User: The target is the putative HTH-type transcriptional regulator YybR: MTEGAQLTQAGNRASYEVFHTDCPARDVVDHVTSRWGVWVLIALRSDDLRFYELRESIKGISEKMLAQTLRALVQDGLVWRQVEPTTPPQVTYGLTEFGQDVGEPLTDLFDRITKRLPPRPTR

The starting design is a 75-residue minibinder: SSLARDFRYARRRVRRAGDPEVDELFRRYERVYREYLRARRRGRRSDDDELDEAALRAEIFYYYFSIEDLLDRLA

The predicted pose of the binder on its target:
């Protein structure tokens, strides 16, 4: 395997800049497409939600995984976090403008998939 | 026990890093973690107590991952 030589050769320069760099876009895409990231973004498209509301909306997610996912999305600038000064603090999450921009094509993606599948099964 | 394990792991990494920003996050993390332990010691049974504990756990996890992310950026 000639890892260094292949990666520095001209034939793949453009694709390697996008897919293997440490650029912020790569990290954001990883978070958006993560196991739970897509669902958090879709859930927040409809409304601003408290932590427990998000957890109830996303069946199967643990408190730890939801917190991890939200932290990453907040750091990416896709989700905002508002802490009310109560005891204990009450925290609400919503989409930033950037998060709405990213969430729109995600919703479109799922609409396109649903359109190609049979009608929703009854009961 | 899993929260205690996370706390010890984070404390070790924060101590090794010696970074002022990470130290500040750890103080907030430790404060919320200890509030949670106090709430657990009091042994509440009401639905409000359960929601309060869940809110504290959510904050514990949020700070834990904030610290982890900052440490990864320093590495």

How does it sit on the target?

Reply: All structures and binding outcomes here are computed predictions, not measurements. The binder docks mainly through helix 3. Its Asp52 and Leu56 rest on target loop residue Pro88, and Ala58 touches target Phe51. Binder Phe61, Tyr62 and Phe65 lie along the target helix bearing Glu63 through Arg71, surrounded by salt bridges.

User: What about Asp6→Asn in binder helix 1, with Asp69→Leu in helix 3?

Reply: These aspartates form salt bridges with target Lys64 and Arg71, respectively. Predicted affinity falls sharply, and no reliable docking emerges. Losing both charge pairs probably unsettles the interface.

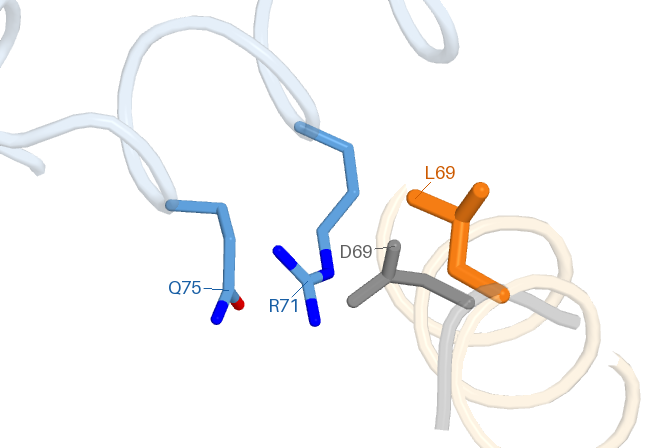
Asp69→Leu is shown near target Arg71 and Gln75, with the old side chain gray, the new one orange and target residues blue. Throughout, dashed lines are the polar contacts of just the one model drawn; the description keeps to bonds found in a majority of the models.

User: And Ser66→Glu with Arg73→Asn?

Reply: Ser66 hydrogen-bonds to target Arg71, while Arg73 has no lasting contact. Predicted affinity holds level, so neither change is kept. Glu66 packs against Arg71, perhaps an even trade, and Asn73 stays unengaged.

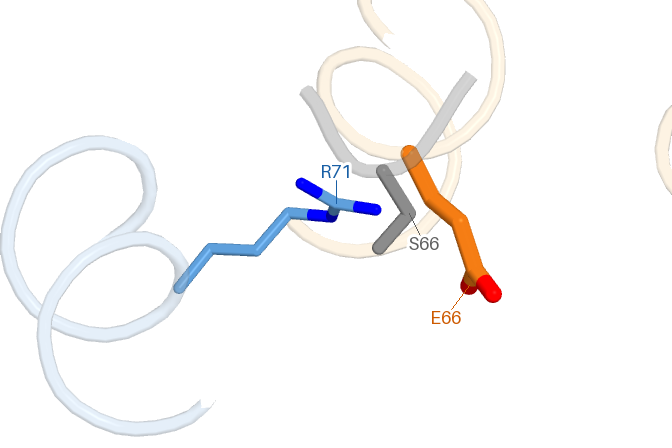
Ser66→Glu appears beside target Arg71.

User: What do Ala58→Ile and Phe65→Ile do?

Reply: Ala58 touches target Phe51, and Phe65 covers target Lys64 and Gln68. The pair is predicted to weaken binding greatly, leaving the binder's placement uncertain. Crowding at 58 or losing the ring at 65 could be responsible.

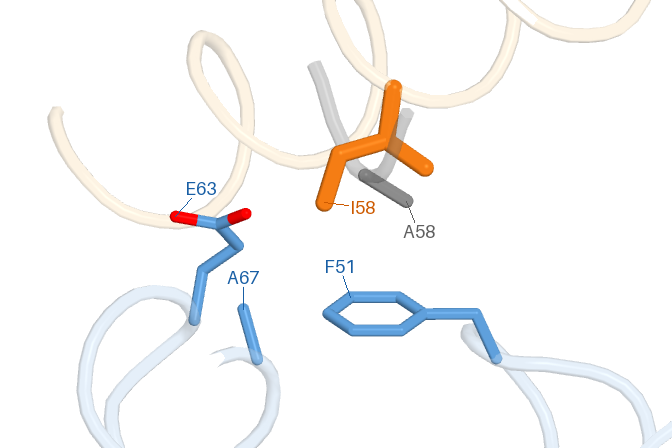
Ala58→Ile is drawn with target Phe51, Glu63 and Ala67.

User: How about Arg57→Ala with Phe61→Arg?

Reply: Arg57 forms a salt bridge with target Glu63, and Phe61 spans target Glu63, Lys64 and Ala67. Predicted affinity falls steeply, with no dependable bound structure. The variant removes a charge pair and a ring, and may put positive charge beside Lys64.

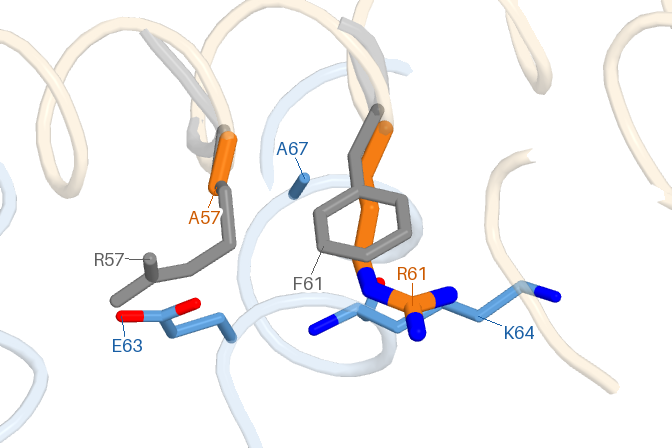
Phe61→Arg and Arg57→Ala are overlaid on the earlier pose, near target Glu63, Lys64 and Ala67.

User: And Asp52→Phe with Arg57→Asn?

Reply: Asp52 rests on target Pro88, and Arg57 pairs with target Glu63. This variant is predicted to weaken binding greatly. Phe52 touches target Thr87 and Pro88, and Asn57 hydrogen-bonds to Glu63. Extra loop contact may not repay the lost salt bridge.

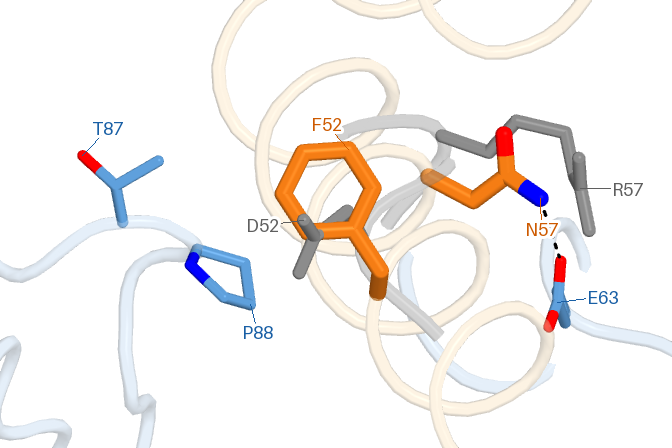
Asp52→Phe and Arg57→Asn appear with target Glu63, Thr87 and Pro88.

User: What if Ala58→Leu, by target Phe51, accompanies Phe65→Ile, over target Lys64 and Gln68?

Reply: Predicted affinity again falls sharply, and the docking is unresolved. Both variants carrying Ile65 also enlarge position 58, so the causes remain entangled.

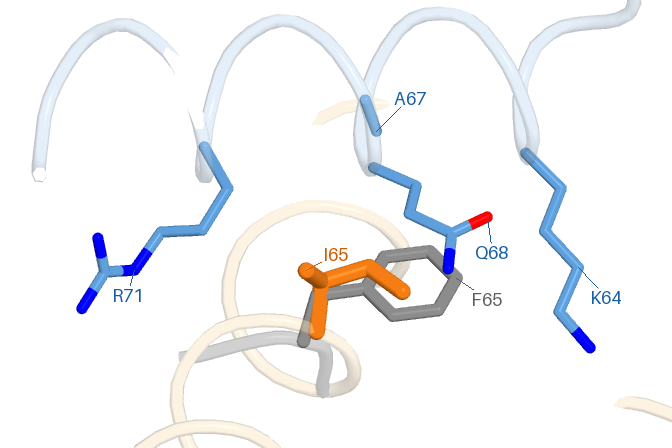
Phe65→Ile is overlaid on the earlier pose, near target Lys64, Ala67, Gln68 and Arg71.

User: And Ala58→Val, by target Phe51, with Ser66→Asp, at the hydrogen bond to target Arg71?

Reply: Predicted affinity falls. Val58 still touches Phe51 and Asp66 gains a salt bridge to Arg71, but binder Leu56 leaves target Pro88. Valine's bulk may nudge the helix away.

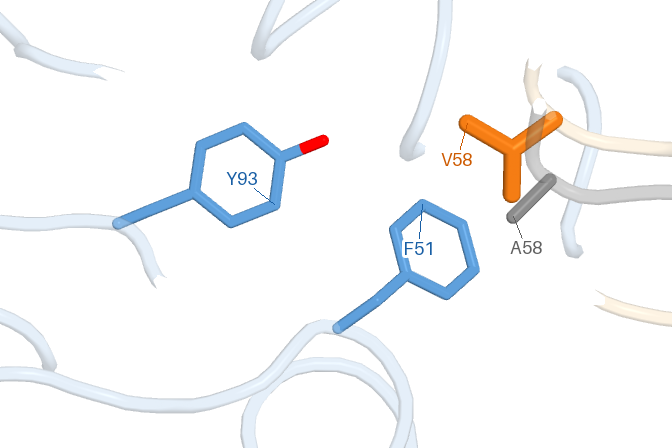
Ala58→Val is shown with target Phe51 and Tyr93.

User: What does Leu51→Arg do alone?

Reply: Leu51, early in helix 3, has no consistent target contact. Predicted affinity rises, making this the best design so far. Arg51 lies against target Tyr52, probably because its long side chain and flat charged tip suit an aromatic ring.

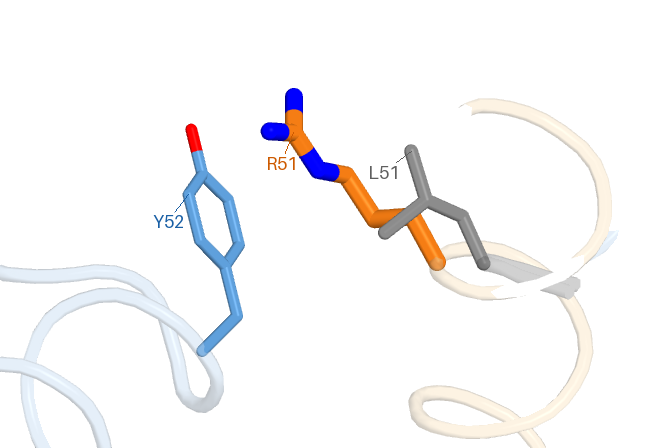
Leu51→Arg appears beside target Tyr52.

User: With Arg51 kept, what about Phe61→Tyr, over target Glu63, Lys64 and Ala67?

Reply: Predicted affinity is essentially unchanged, and Phe61 stays. Tyrosine covers the same residues, suggesting that its hydroxyl adds little to the ring.

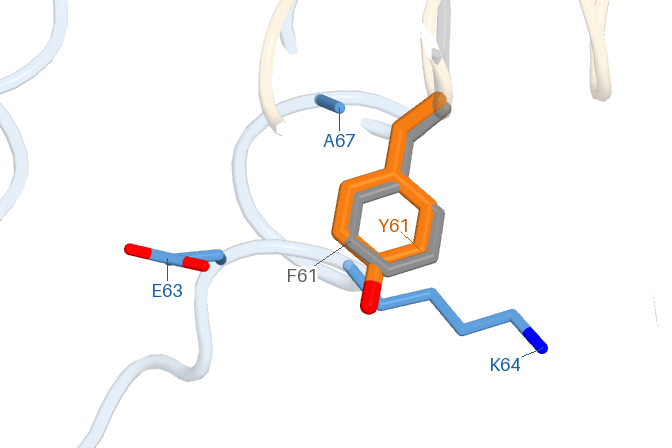
Phe61→Tyr is drawn with target Glu63, Lys64 and Ala67.

User: How do Ala55→Leu and Leu56→Phe fare?

Reply: Ala55 grazes target Pro88 and Pro89, and Leu56 rests on Pro88. Together the changes are predicted to weaken binding. Both new residues touch Pro88, and Phe56 also reaches target Thr87, so the contacts do not explain the loss.

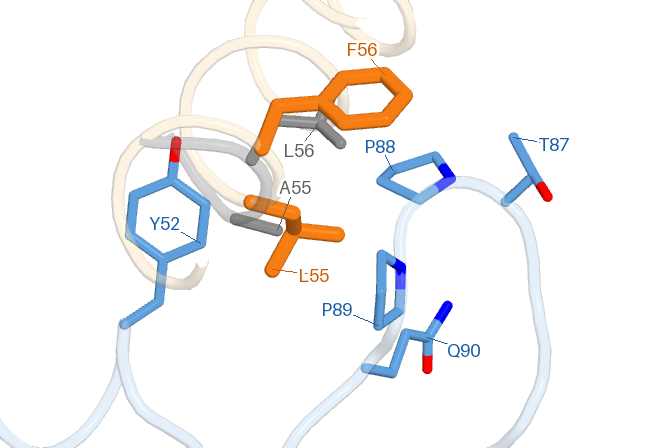
Ala55→Leu and Leu56→Phe appear with target Tyr52 and Thr87 through Gln90.

User: And Glu30→Asp with Phe61→Tyr?

Reply: Glu30, in helix 2, has no regular target partner, while Phe61 covers target Glu63, Lys64 and Ala67. Predicted affinity stays about the same, as do the contacts at both positions. Neither change carries forward.

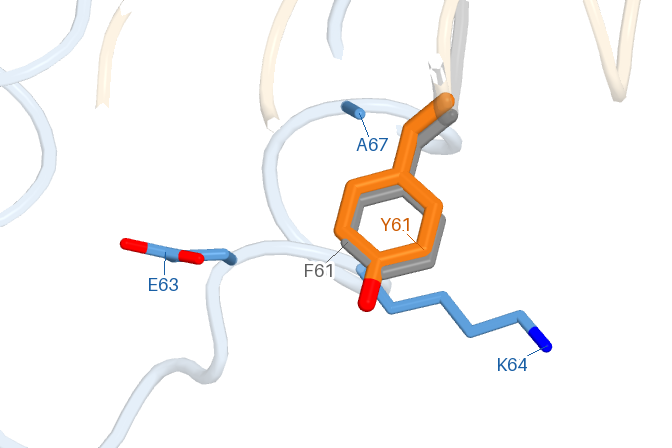
Phe61→Tyr is shown against target Glu63, Lys64 and Ala67.

User: What about Ala55→Glu, near the target's loop prolines, with Ala58→Gly, against target Phe51?

Reply: The pair is predicted to strengthen binding, and both join the best design so far. Glu55 packs against target Arg50 and Tyr52, forms a salt bridge with Arg50, and hydrogen-bonds to the target backbone at Phe51, Tyr52 and Val91. Gly58 only brushes target Phe51 and Ala67, and binder Arg57 now lies near like-charged target Arg55. Glutamate plausibly anchors the helix while glycine makes room, though neither is tested alone.

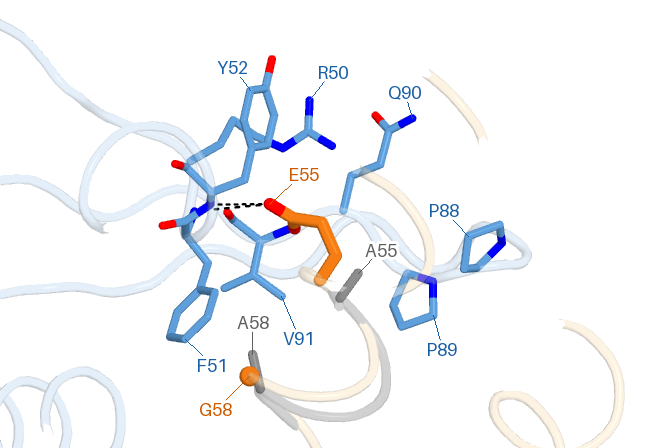
Ala55→Glu and Ala58→Gly appear with target Arg50 through Tyr52 and Pro88 through Val91.

User: From there, what about Leu56→Trp with Phe61→Thr?

Reply: Leu56 now touches target Pro88 and Pro89, and Phe61 still spans target Glu63, Lys64 and Ala67. Predicted affinity falls steeply. Trp56 adds target Thr87, but Thr61 retains only Ala67, suggesting that more loop contact cannot replace the ring.

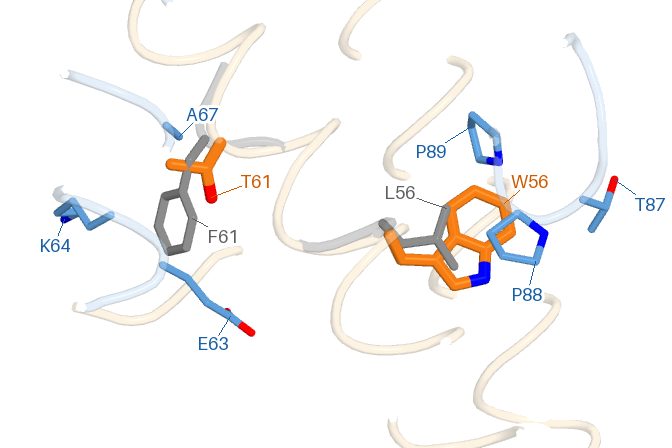
Leu56→Trp and Phe61→Thr are drawn with target Glu63, Lys64, Ala67 and Thr87 through Pro89.

User: And Arg31→Val with Phe61→Asn, which replaces that same ring?

Reply: Arg31, in helix 2, makes no stable target contact. The variant is predicted to weaken binding. Val31 makes none either, while Asn61 touches only target Lys64, so lost packing at 61 is the likelier cause.

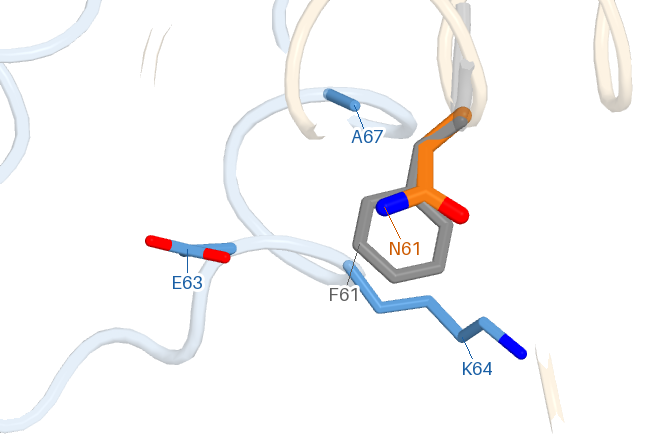
Phe61→Asn appears with target Glu63, Lys64 and Ala67.

User: What happens with Arg57→Phe and Tyr62→Phe?

Reply: Arg57 pairs with target Glu63 near target Arg55, and Tyr62 lies against target Arg71 and Arg81. Predicted affinity falls. Both replacements preserve the packing, so losing the salt bridge or the hydroxyl may outweigh any relief from repulsion.

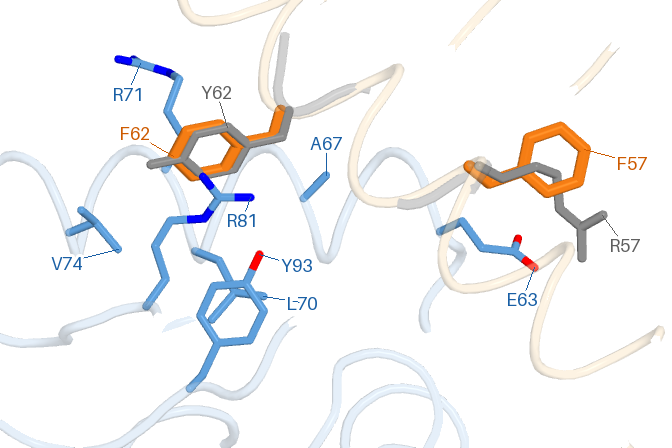
Arg57→Phe and Tyr62→Phe are shown with target residues including Glu63, Arg71 and Arg81.

User: How about Tyr63→Leu with Ser66→Glu?

Reply: Binder Tyr63 has no persistent target contact, while Ser66 touches and hydrogen-bonds to target Arg71. Predicted affinity rises, and both changes are kept. Leu63 remains unengaged, and Glu66 forms a salt bridge with Arg71, which now packs against binder Phe65 instead of Asp69. The bridge may help, but Glu66 brings no gain in its earlier pairing, so Leu63 or the surrounding sequence could matter.

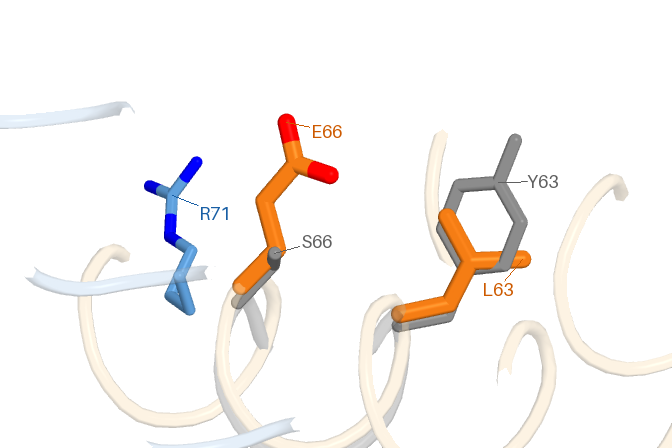
Ser66→Glu and Tyr63→Leu appear with target Arg71.

User: And Arg57→Leu with Glu59→Gln?

Reply: The old residues form salt bridges with target Glu63 and Arg81, respectively. Replacing them is predicted to weaken binding. Leu57 still touches Glu63 and Gln59 hydrogen-bonds to the backbone of target Pro89, but both bridges vanish, as does one between binder Glu50 and target Arg55. Those lost pairs probably dominate.

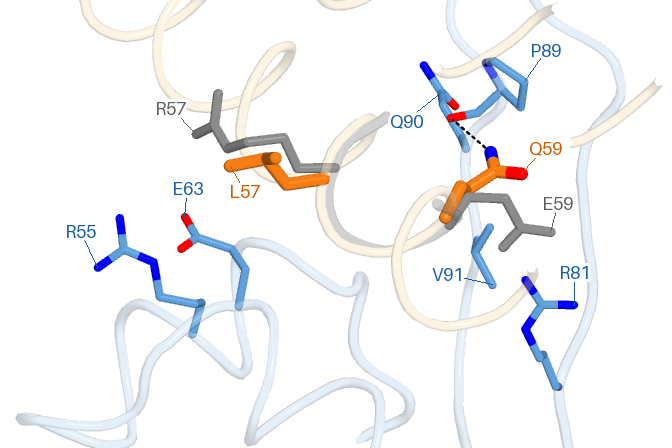
Arg57→Leu and Glu59→Gln are drawn with target Arg55, Glu63, Arg81 and Pro89 through Val91.

User: What about Phe61→Glu, over target Glu63, Lys64 and Ala67, with Glu66→Asp, at the bridge to target Arg71?

Reply: Predicted affinity falls sharply. Asp66 keeps its bridge, but Glu61 loses contact with Glu63, and binder Glu50 loses its bridge to target Arg55. Replacing a ring with an acid beside another acid is the likelier problem.

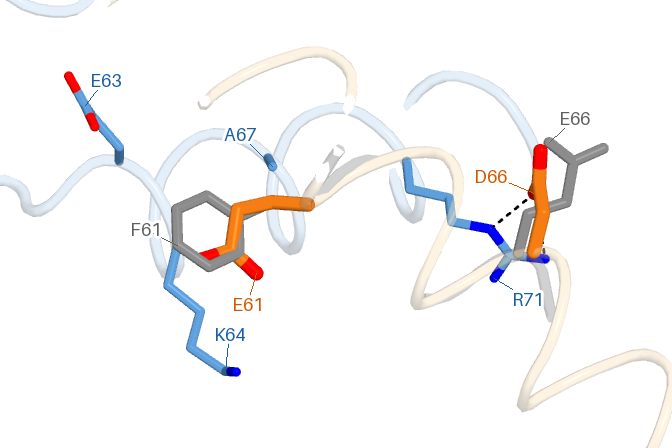
Phe61→Glu and Glu66→Asp appear with target Glu63, Lys64, Ala67 and Arg71.

User: And Arg51→Tyr, against target Tyr52, with Gly58→Met, where glycine skims target Phe51 and Ala67?

Reply: These are predicted to weaken binding greatly. Tyr51 loses the Tyr52 contact. Met58 packs against target Phe51, Ala67 and Tyr93, but binder Glu55 loses its backbone hydrogen bonds to target Phe51 and Tyr52. Methionine may wedge the surfaces apart, although losing Arg51 could also contribute.

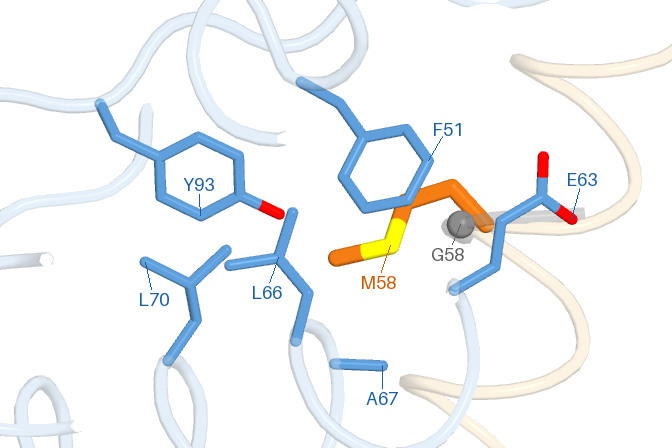
Gly58→Met is shown with target residues including Phe51, Ala67 and Tyr93.

User: Which design is best overall?

Reply: It combines Leu51→Arg, Ala55→Glu, Ala58→Gly, Tyr63→Leu and Ser66→Glu: SSLARDFRYARRRVRRAGDPEVDELFRRYERVYREYLRARRRGRRSDDDERDEAELRGEIFYLYFEIEDLLDRLA

Its predicted affinity is far above the starting design's, and its interface is modelled with confidence.

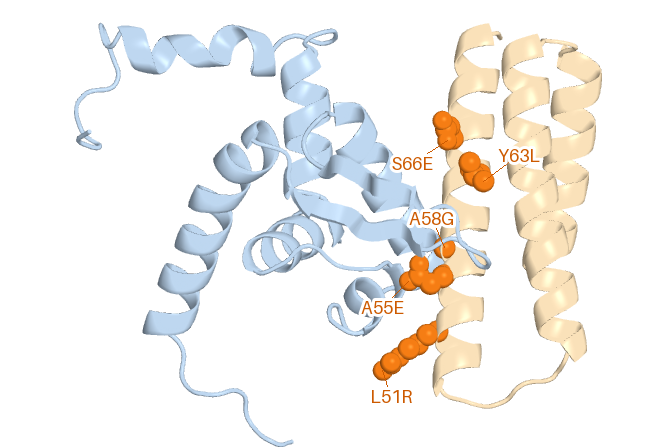
The final complex shows the target in pale blue and the binder in pale orange, with changed side chains as orange spheres.

User: What does this target want from a binder?

Reply: The predictions favor a helix with an aromatic core and matched charges around it. Binder position 61 suits phenylalanine or tyrosine, with Tyr62 and Phe65 alongside on the target helix. At one end, Arg51 meets target Tyr52 and Glu55 engages target Arg50 and nearby backbone, with tiny Gly58 a turn away. Binder Arg57 pairs with target Glu63, while the acids Asp6, Glu50 and Glu59 meet target Lys64, Arg55 and Arg81, respectively. Glu66 and Asp69 share target Arg71.

Most changes come in pairs, so individual preferences are inferences. Still, the predictions disfavor bulk at 58, nonaromatic residues at 61, and giving up salt bridges, and they show no gain from larger hydrophobic side chains against the target's proline loop.